Side-chain swaps in a nanobody against the flagellar chaperone FliS

A glutamate flanked by leucines and basic side chains is the most distinctive residue of a helical site on FliS, a flagellar secretion chaperone from Cellvibrionales. The binder designed against it was a 121-residue nanobody. All structures and binding effects described here were computed, and none was measured.

Target sequence: MKRRGAAGAYKKISEESLVETADSHELVSLLFRELFNSLSTAEDNFKTGDLVSMRNRITKASRILTGLQGGLDFEHGGEIAGNLAELYGYCIRRLLDSNSKGNVDGVIETKRLMLPIAEAWNTIKK

Starting nanobody: QVQLVESGGGLVQAGDSLRLSCAASGLSVRLYVMGWFRQAPGREREFVASISLGGIATYGTDSVKGRFAISRDNAKNTMYLQMNSLKPEDTAVYYCAADVLPASPDDYDYWGQGTQVTVSS

Co-folded model of the target and the binder:
Amino acid sequence: MKRRGAAGAYKKISEESLVETADSHELVSLLFRELFNSLSTAEDNFKTGDLVSMRNRITKASRILTGLQGGLDFEHGGEIAGNLAELYGYCIRRLLDSNSKGNVDGVIETKRLMLPIAEAWNTIKK
Amino acid sequence: QVQLVESGGGLVQAGDSLRLSCAASGLSVRLYVMGWFRQAPGREREFVASISLGGIATYGTDSVKGRFAISRDNAKNTMYLQMNSLKPEDTAVYYCAADVLPASPDDYDYWGQGTQVTVSS
Repeated sequence: MKRRGAAGAYKKISEESLVETADSHELVSLLFRELFNSLSTAEDNFKTGDLVSMRNRITKASRILTGLQGGLDFEHGGEIAGNLAELYGYCIRRLLDSNSKGNVDGVIETKRLMLPIAEAWNTIKK
Repeated sequence: QVQLVESGGGLVQAGDSLRLSCAASGLSVRLYVMGWFRQAPGREREFVASISLGGIATYGTDSVKGRFAISRDNAKNTMYLQMNSLKPEDTAVYYCAADVLPASPDDYDYWGQGTQVTVSS
């Protein structure tokens, strides 16, 4: 799947989630899990000095956040969906800054900001 | 802990068919983009096929597309690669892979250990 397909992959996954899956809660829960896996791995990579792998994990985390942002339900969320969209955008920018500078600051901040969001999501259904 | 385990490889003759399986644990194959890759000795790993959450298959080359078919069985949590009309050039170690949002054919997070396929002329 080509680089041009990255934007298509986000849209395609979002469309598949809306059309084919009966449980979008499960898909969003998976994206949160993979996000935290990527962020934690980036921290571990930084700790061991493996900045190439760290940047790879930061890039993955940014793509997951973009996917979460694209899945927001503005019809029912209104102000809350808008606030989440702004939060996700801020986290993406923080991650890009860490990627550029080769540090972990944006990763740590993204984990702290996203944890209560993921926890709240897990308490809504199941 | 995610594990992908390939099976179904072996030694076959040119023209034979073979079905590879990729049994997953720790992830649900219905929620991931799943892929097959192969690597022959001395060559770079090559994209063979992938299947999206919606069941859309993508193939690496025209020669594979006409002979190979990727599928998955969500109830068994298993992905398959049906390989028909096998040729000696298909000889390789075949790997299954999984990712939630792969940016490219080579950008998968989870990988199996591989299964050898050998096609004699």

Residues are numbered sequentially along each chain, without an antibody numbering scheme. That glutamate is the target's E34. Every swap was made in the binder, and each trial was compared with the parent, the best design up to that point.

1. L101->E/D109->E changed two CDR3 residues. L101 had rested against target I64 and hydrogen-bonded through its backbone to R63, while D109 had formed salt bridges with target R57 and K60, close to the like-charged E34. Predicted affinity decreased sharply, and the parent was kept. No reliable binding pose emerged. A carboxylate beside an isoleucine is a plausible cause, though the longer acid at 109 may also have fitted poorly.

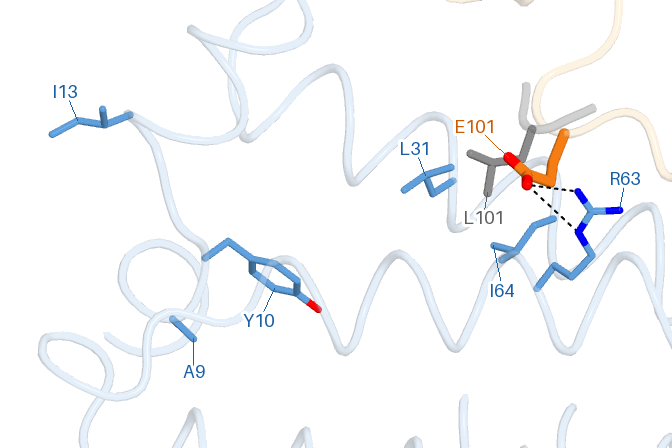
L101->E near target L31, R63 and I64, with the old side chain in gray, the new one in orange and the target's residues in blue. Here and below, any dashes link polar atoms that lie close in one sampled model; the text follows the consensus of the predictions, so the two can differ.

2. S52->N/L53->R altered CDR2, where S52 had hydrogen-bonded to target E16 and L53 had only grazed E16, E20 and L27. The result was a large increase in predicted affinity, and this design became the parent. N52 merely brushed target E15, but R53 settled against target L27. Arginine's long aliphatic stem can cover a leucine, and its charge may suit the acidic neighborhood, although neither swap was tested alone.

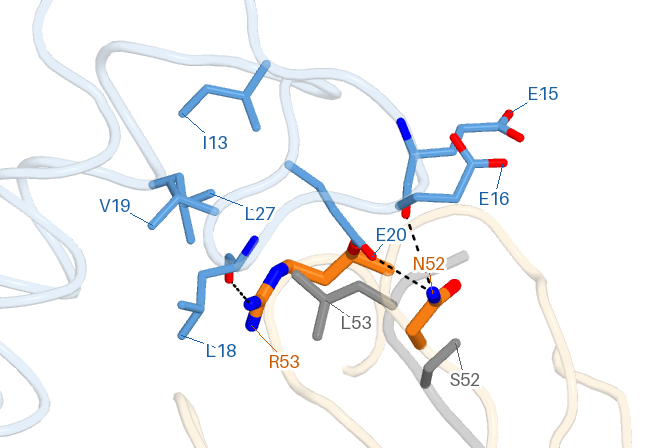
S52->N/L53->R near target E15, E16, E20 and L27.

3. D99->S/L101->F replaced the CDR3 aspartate paired with target K60, along with the leucine that now touched target L31, I64 and R63. Predicted affinity decreased greatly, so both swaps were dropped. The variant could not be placed with confidence. Serine cannot form a salt bridge, and phenylalanine may have been too bulky for the leucine's space.

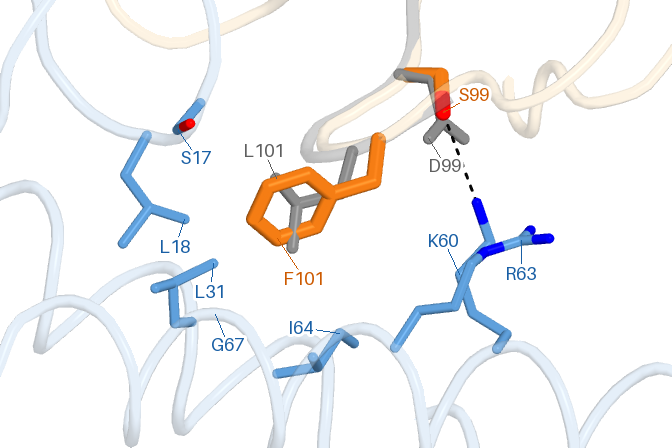
D99->S/L101->F near target L31, K60, R63 and I64.

4. S28->P/A57->T changed one residue in CDR1 and one in CDR2, neither in steady contact with the target. Predicted affinity increased, and both swaps were carried forward. In a shifted pose, P28 lay against target L30, which binder V100 released, while T57 made no lasting contact. The backbone of binder G26 gained a hydrogen bond to target R33, and binder R30 and L31 reached target D23, by a salt bridge and by packing respectively. Proline probably supplied a small nonpolar surface and a stiffer loop, though a contribution from T57 cannot be excluded.

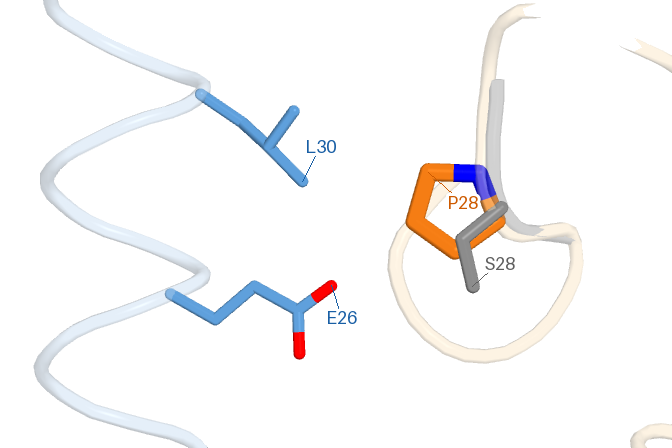
S28->P near target E26 and L30, with the old binder laid onto the new pose.

5. In L31->Y/P102->N, the CDR1 leucine had lain across target D23, E26 and L30, and the CDR3 proline had made a backbone hydrogen bond to target R63. A large decrease in predicted affinity left the parent in place. Y31 added hydrogen bonds to target D23 and reached target L27, but the pose moved. N102 lost its contact, and binder L101 and A103 gave up their respective bond and packing with target R63. The gains in CDR1 apparently could not offset a loosened CDR3.

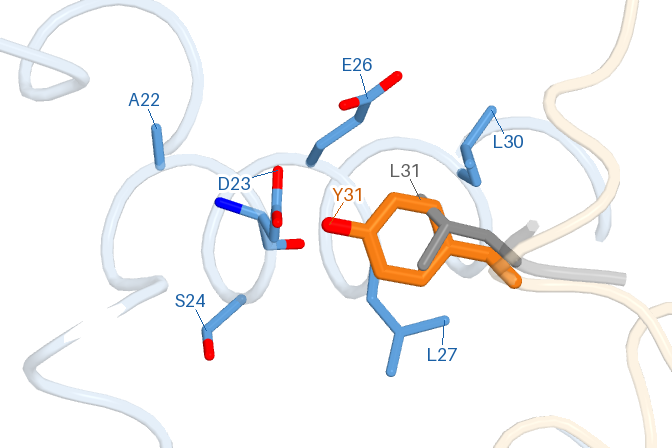
L31->Y near target D23, E26, L27 and L30.

6. R53->I/D99->E/Y110->W touched three contacts: R53 on target L27, D99 paired with target K60, and Y110 lying against and hydrogen-bonding to target E34. Predicted affinity decreased steeply, and the swaps were discarded. No dependable pose was found. The two CDR3 swaps preserved charge and aromatic character, suggesting that exact shape mattered, but the loss of arginine could equally have been responsible.

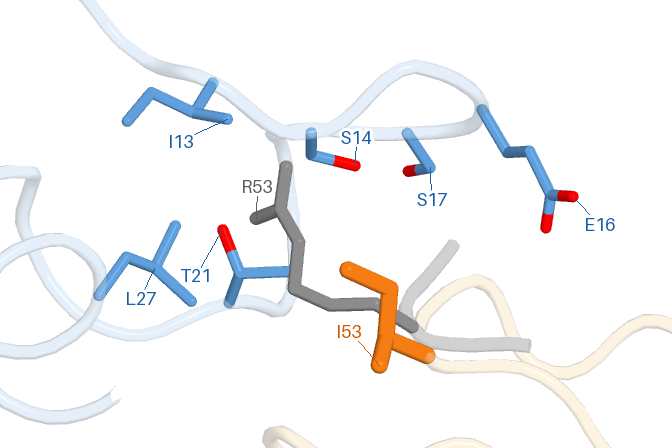
R53->I near target E16, S17 and L27.

7. D106->E/D109->K lengthened a CDR3 acid with no steady contact and reversed the charge that had bridged target R57 and K60. The parent stayed, because predicted affinity decreased by a wide margin. E106 remained free, while K109 paired with target E34 instead. The pose shifted, and CDR1 lost its hydrogen bonds to target R33 and the contact between P28 and target L30. One new salt bridge was probably a poor exchange for two, especially with a lysine beside basic residues.

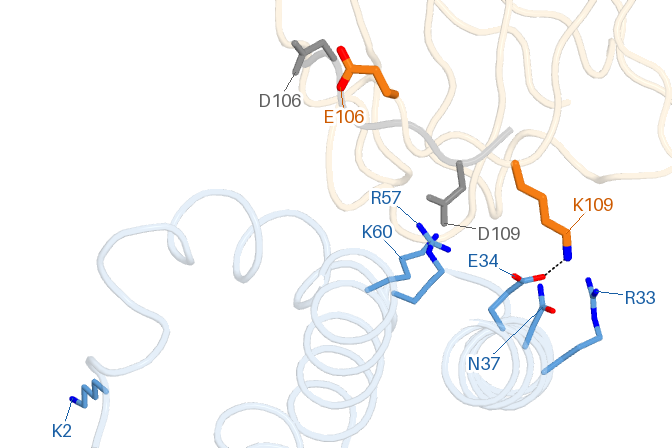
D106->E/D109->K near target E34, R57 and K60.

8. L31->F/Y32->K/N52->F changed CDR1 and CDR2. Binder L31 had covered target D23, E26 and L30, Y32 had lain on target L30 and E34 with hydrogen bonds to R33 and E34, and N52 had just grazed target E16. Predicted affinity decreased heavily, and none of the swaps was kept. The complex had no trustworthy pose. Lysine lacks tyrosine's flat face and might be repelled by target R33, while either phenylalanine could have crowded the interface.

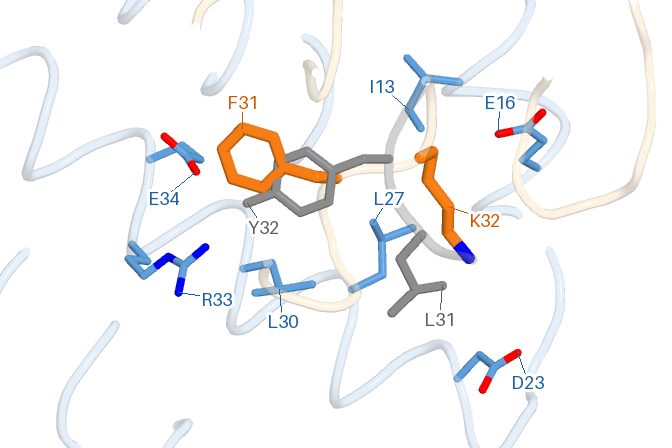
L31->F/Y32->K near target D23, L30, R33 and E34, with the variant laid onto the earlier design's pose.

9. V33->Y/S104->D/P105->S replaced one CDR1 and two CDR3 residues, all without steady target contacts. An increase in predicted affinity made this the new parent. The new side chains made no lasting contacts either, so the interface did not explain the gain. An effect on loop conformation is possible.

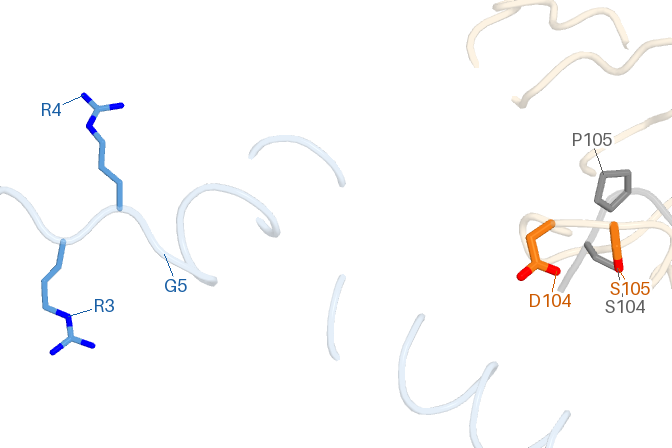
S104->D/P105->S with target R3, R4 and G5.

10. P28->H/L101->V exchanged the proline on target L30 and the leucine now nestled against target K60, R63 and I64. Predicted affinity decreased, and the parent was retained. V101 kept all three neighbors and made a backbone hydrogen bond to target R63, with which binder D107 also paired. H28, however, only skimmed target E26, and CDR1 lost its bond from G26 to target R33 and both contacts with target D23. That pattern pointed toward the loss of proline, without proving it.

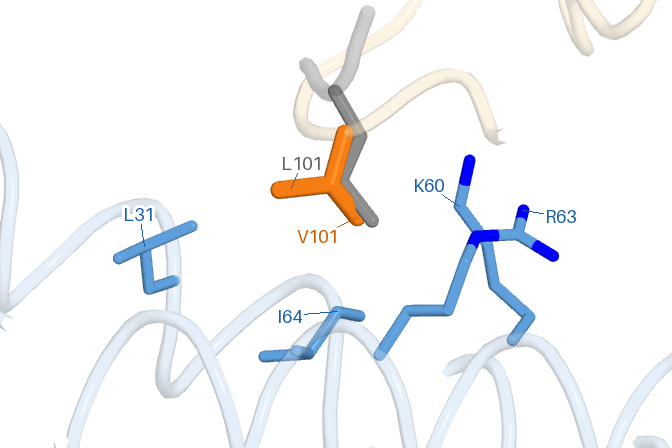
L101->V near target L31, K60, R63 and I64.

11. R30->S/R53->L/I56->T removed the CDR1 arginine bridging target D23 and E26 and the CDR2 arginine on target L27, and also changed I56, which had no steady contact. The decrease in predicted affinity was large, and the swaps were rejected. In the displaced pose, S30 and T56 held nothing, and L53 scarcely reached target S17 and L27, though binder L31 now met target L27. Losing two positive charges near an acidic stretch was the likely cost.

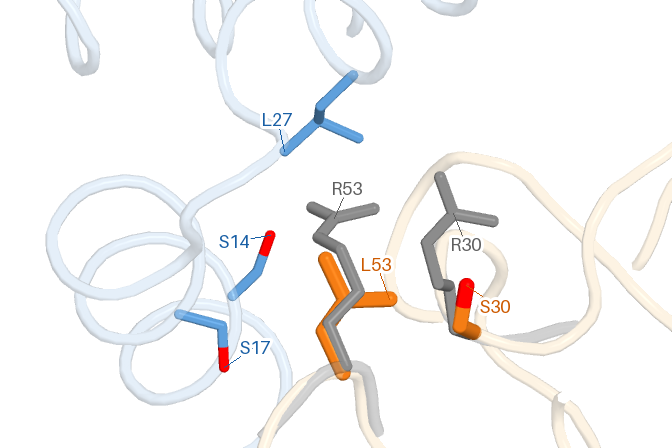
R30->S/R53->L with target S14, S17 and L27, the old binder laid onto the new pose.

12. D107->T/Y110->F altered CDR3, where D107 had lightly touched target R63 and Y110 had both packed against and hydrogen-bonded to target E34. Predicted affinity decreased substantially, leaving the parent unchanged. T107 made no steady contact, F110 hardly met target E34, and binder R30 and L31 let go of target D23. Phenylalanine lacks the hydroxyl that can donate a hydrogen bond to glutamate, which probably accounted for part of the loss.

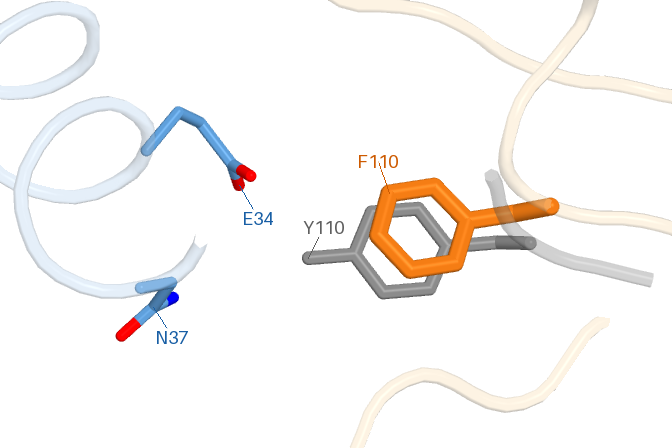
Y110->F in trial 12, near target E34 and N37.

13. L27->T/Y110->F combined the same CDR3 swap with one at a CDR1 leucine that had brushed target R33. Predicted affinity decreased, though less than in trial 12, and the parent stood. F110 rested on target E34 without a hydrogen bond. T27 bonded to target R33 and touched target L30, but as the pose shifted, binder G26 and P28 lost those same partners. The threonine seemed largely to replace existing contacts, leaving the missing hydroxyl uncompensated.

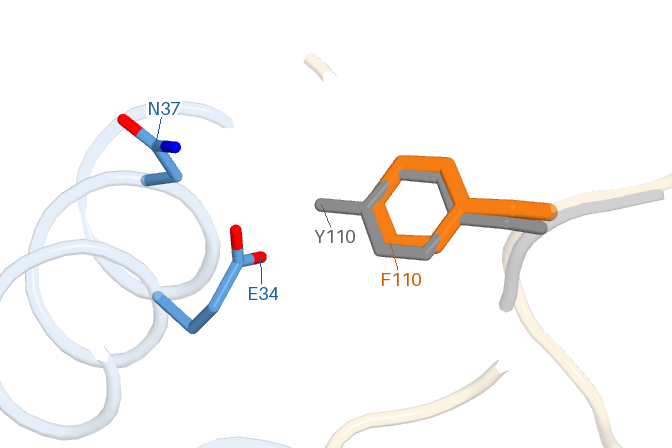
Y110->F in trial 13, near target E34 and N37.

14. V29->I/V100->I enlarged two valines, one in CDR1 without steady contact and one in CDR3 against target L31 and E34. Predicted affinity was essentially unchanged, so the parent was kept. I29 stayed out of contact, while I100 additionally reached target I64, and binder L31 and L101 picked up target L27 and L31 respectively. The site evidently had room for another carbon, but the extra packing brought no clear benefit.

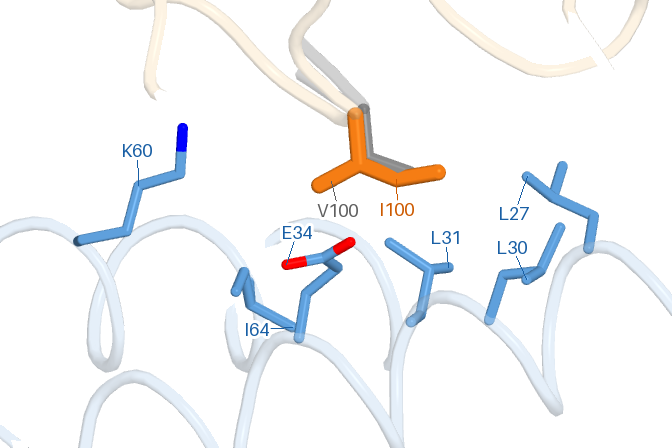
V100->I near target L31, E34 and I64.

15. D99->G/Y110->D replaced the CDR3 partners of target K60 and E34, respectively. A severe decrease in predicted affinity followed, and neither swap was adopted. No convincing pose remained. Glycine removed a salt bridge, and aspartate would have set a negative charge beside target E34, either of which could have unsettled the loop.

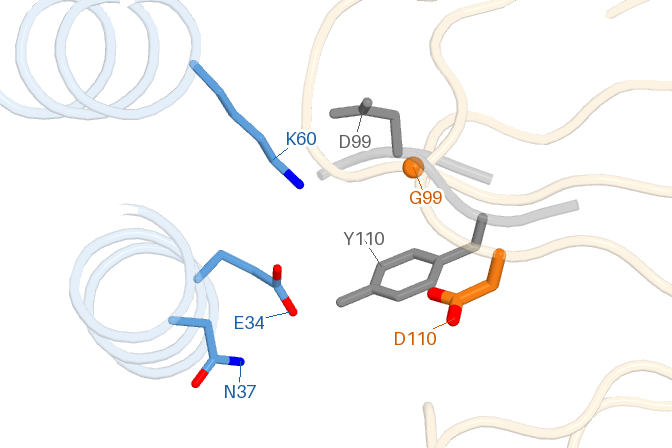
D99->G/Y110->D near target E34, N37 and K60.

16. R53->L/L101->P changed the CDR2 residue on target L27 and the CDR3 residue against target K60, R63 and I64. Predicted affinity decreased a great deal, and the parent remained. The binder's position was left uncertain. Besides giving up the arginine, the variant put a proline where it could have distorted CDR3 and covered less of the target than leucine did.

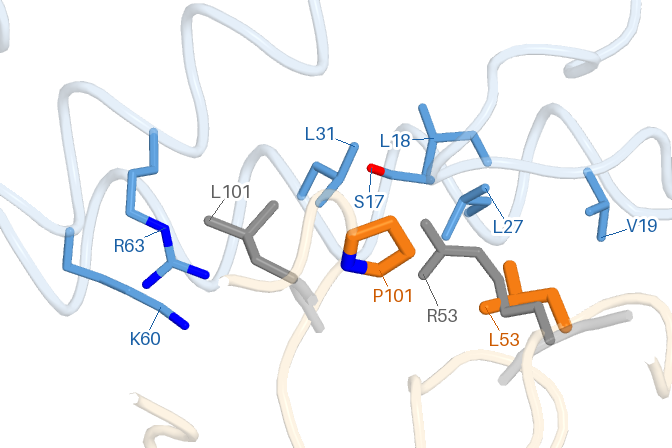
R53->L/L101->P near target L27, L31, K60 and R63.

17. P102->V/D109->G/Y110->T replaced three CDR3 residues, which had held target R63 by a backbone bond, R57 and K60 by salt bridges, and E34 by packing and a hydrogen bond. There was a large decrease in predicted affinity, and the swaps were set aside. No credible pose was obtained. The loop had lost a rigid residue, a charge and an aromatic ring together, so their separate costs could not be judged.

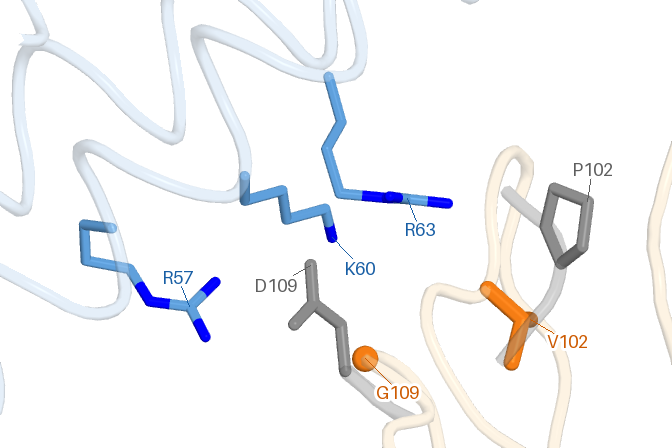
P102->V/D109->G near target R57, K60 and R63.

The best design was the one from trial 9, carrying S28->P/V33->Y/S52->N/L53->R/A57->T/S104->D/P105->S. Its predicted affinity was greatly increased over the start, and its interface was modelled with confidence.

Final nanobody: QVQLVESGGGLVQAGDSLRLSCAASGLPVRLYYMGWFRQAPGREREFVASINRGGITTYGTDSVKGRFAISRDNAKNTMYLQMNSLKPEDTAVYYCAADVLPADSDDYDYWGQGTQVTVSS

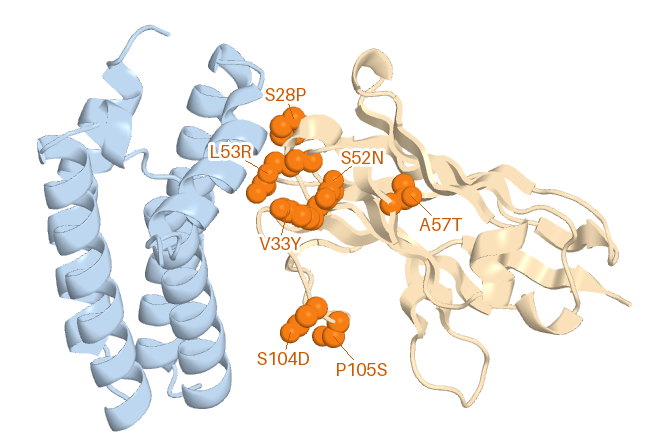
The whole final complex, with the target in pale blue, the binder in pale orange and the side chains that differ from the start as orange spheres.

The predictions favored a binder that matched the site's charges while covering its leucines, although swaps were always tested in groups and single-position preferences remain inferences. In CDR1, that meant an arginine at 30 for target D23 and E26, proline at 28 and leucine at 31 on target L30, and tyrosine at 32 bonding to target R33 and E34. In CDR2, arginine at 53 was favored against target L27. In CDR3, the preferred pattern was aspartates at 99 and 109 for target K60 and R57, valine or isoleucine at 100 on target L31, leucine at 101 on target I64, proline at 102 holding target R63 through its backbone, and tyrosine at 110 for target E34. Designs were predicted to bind less well when they removed or reversed those charges, lost the hydroxyl at 110, put aromatic rings at 31, or placed a charged, bulky or backbone-constraining residue at 101.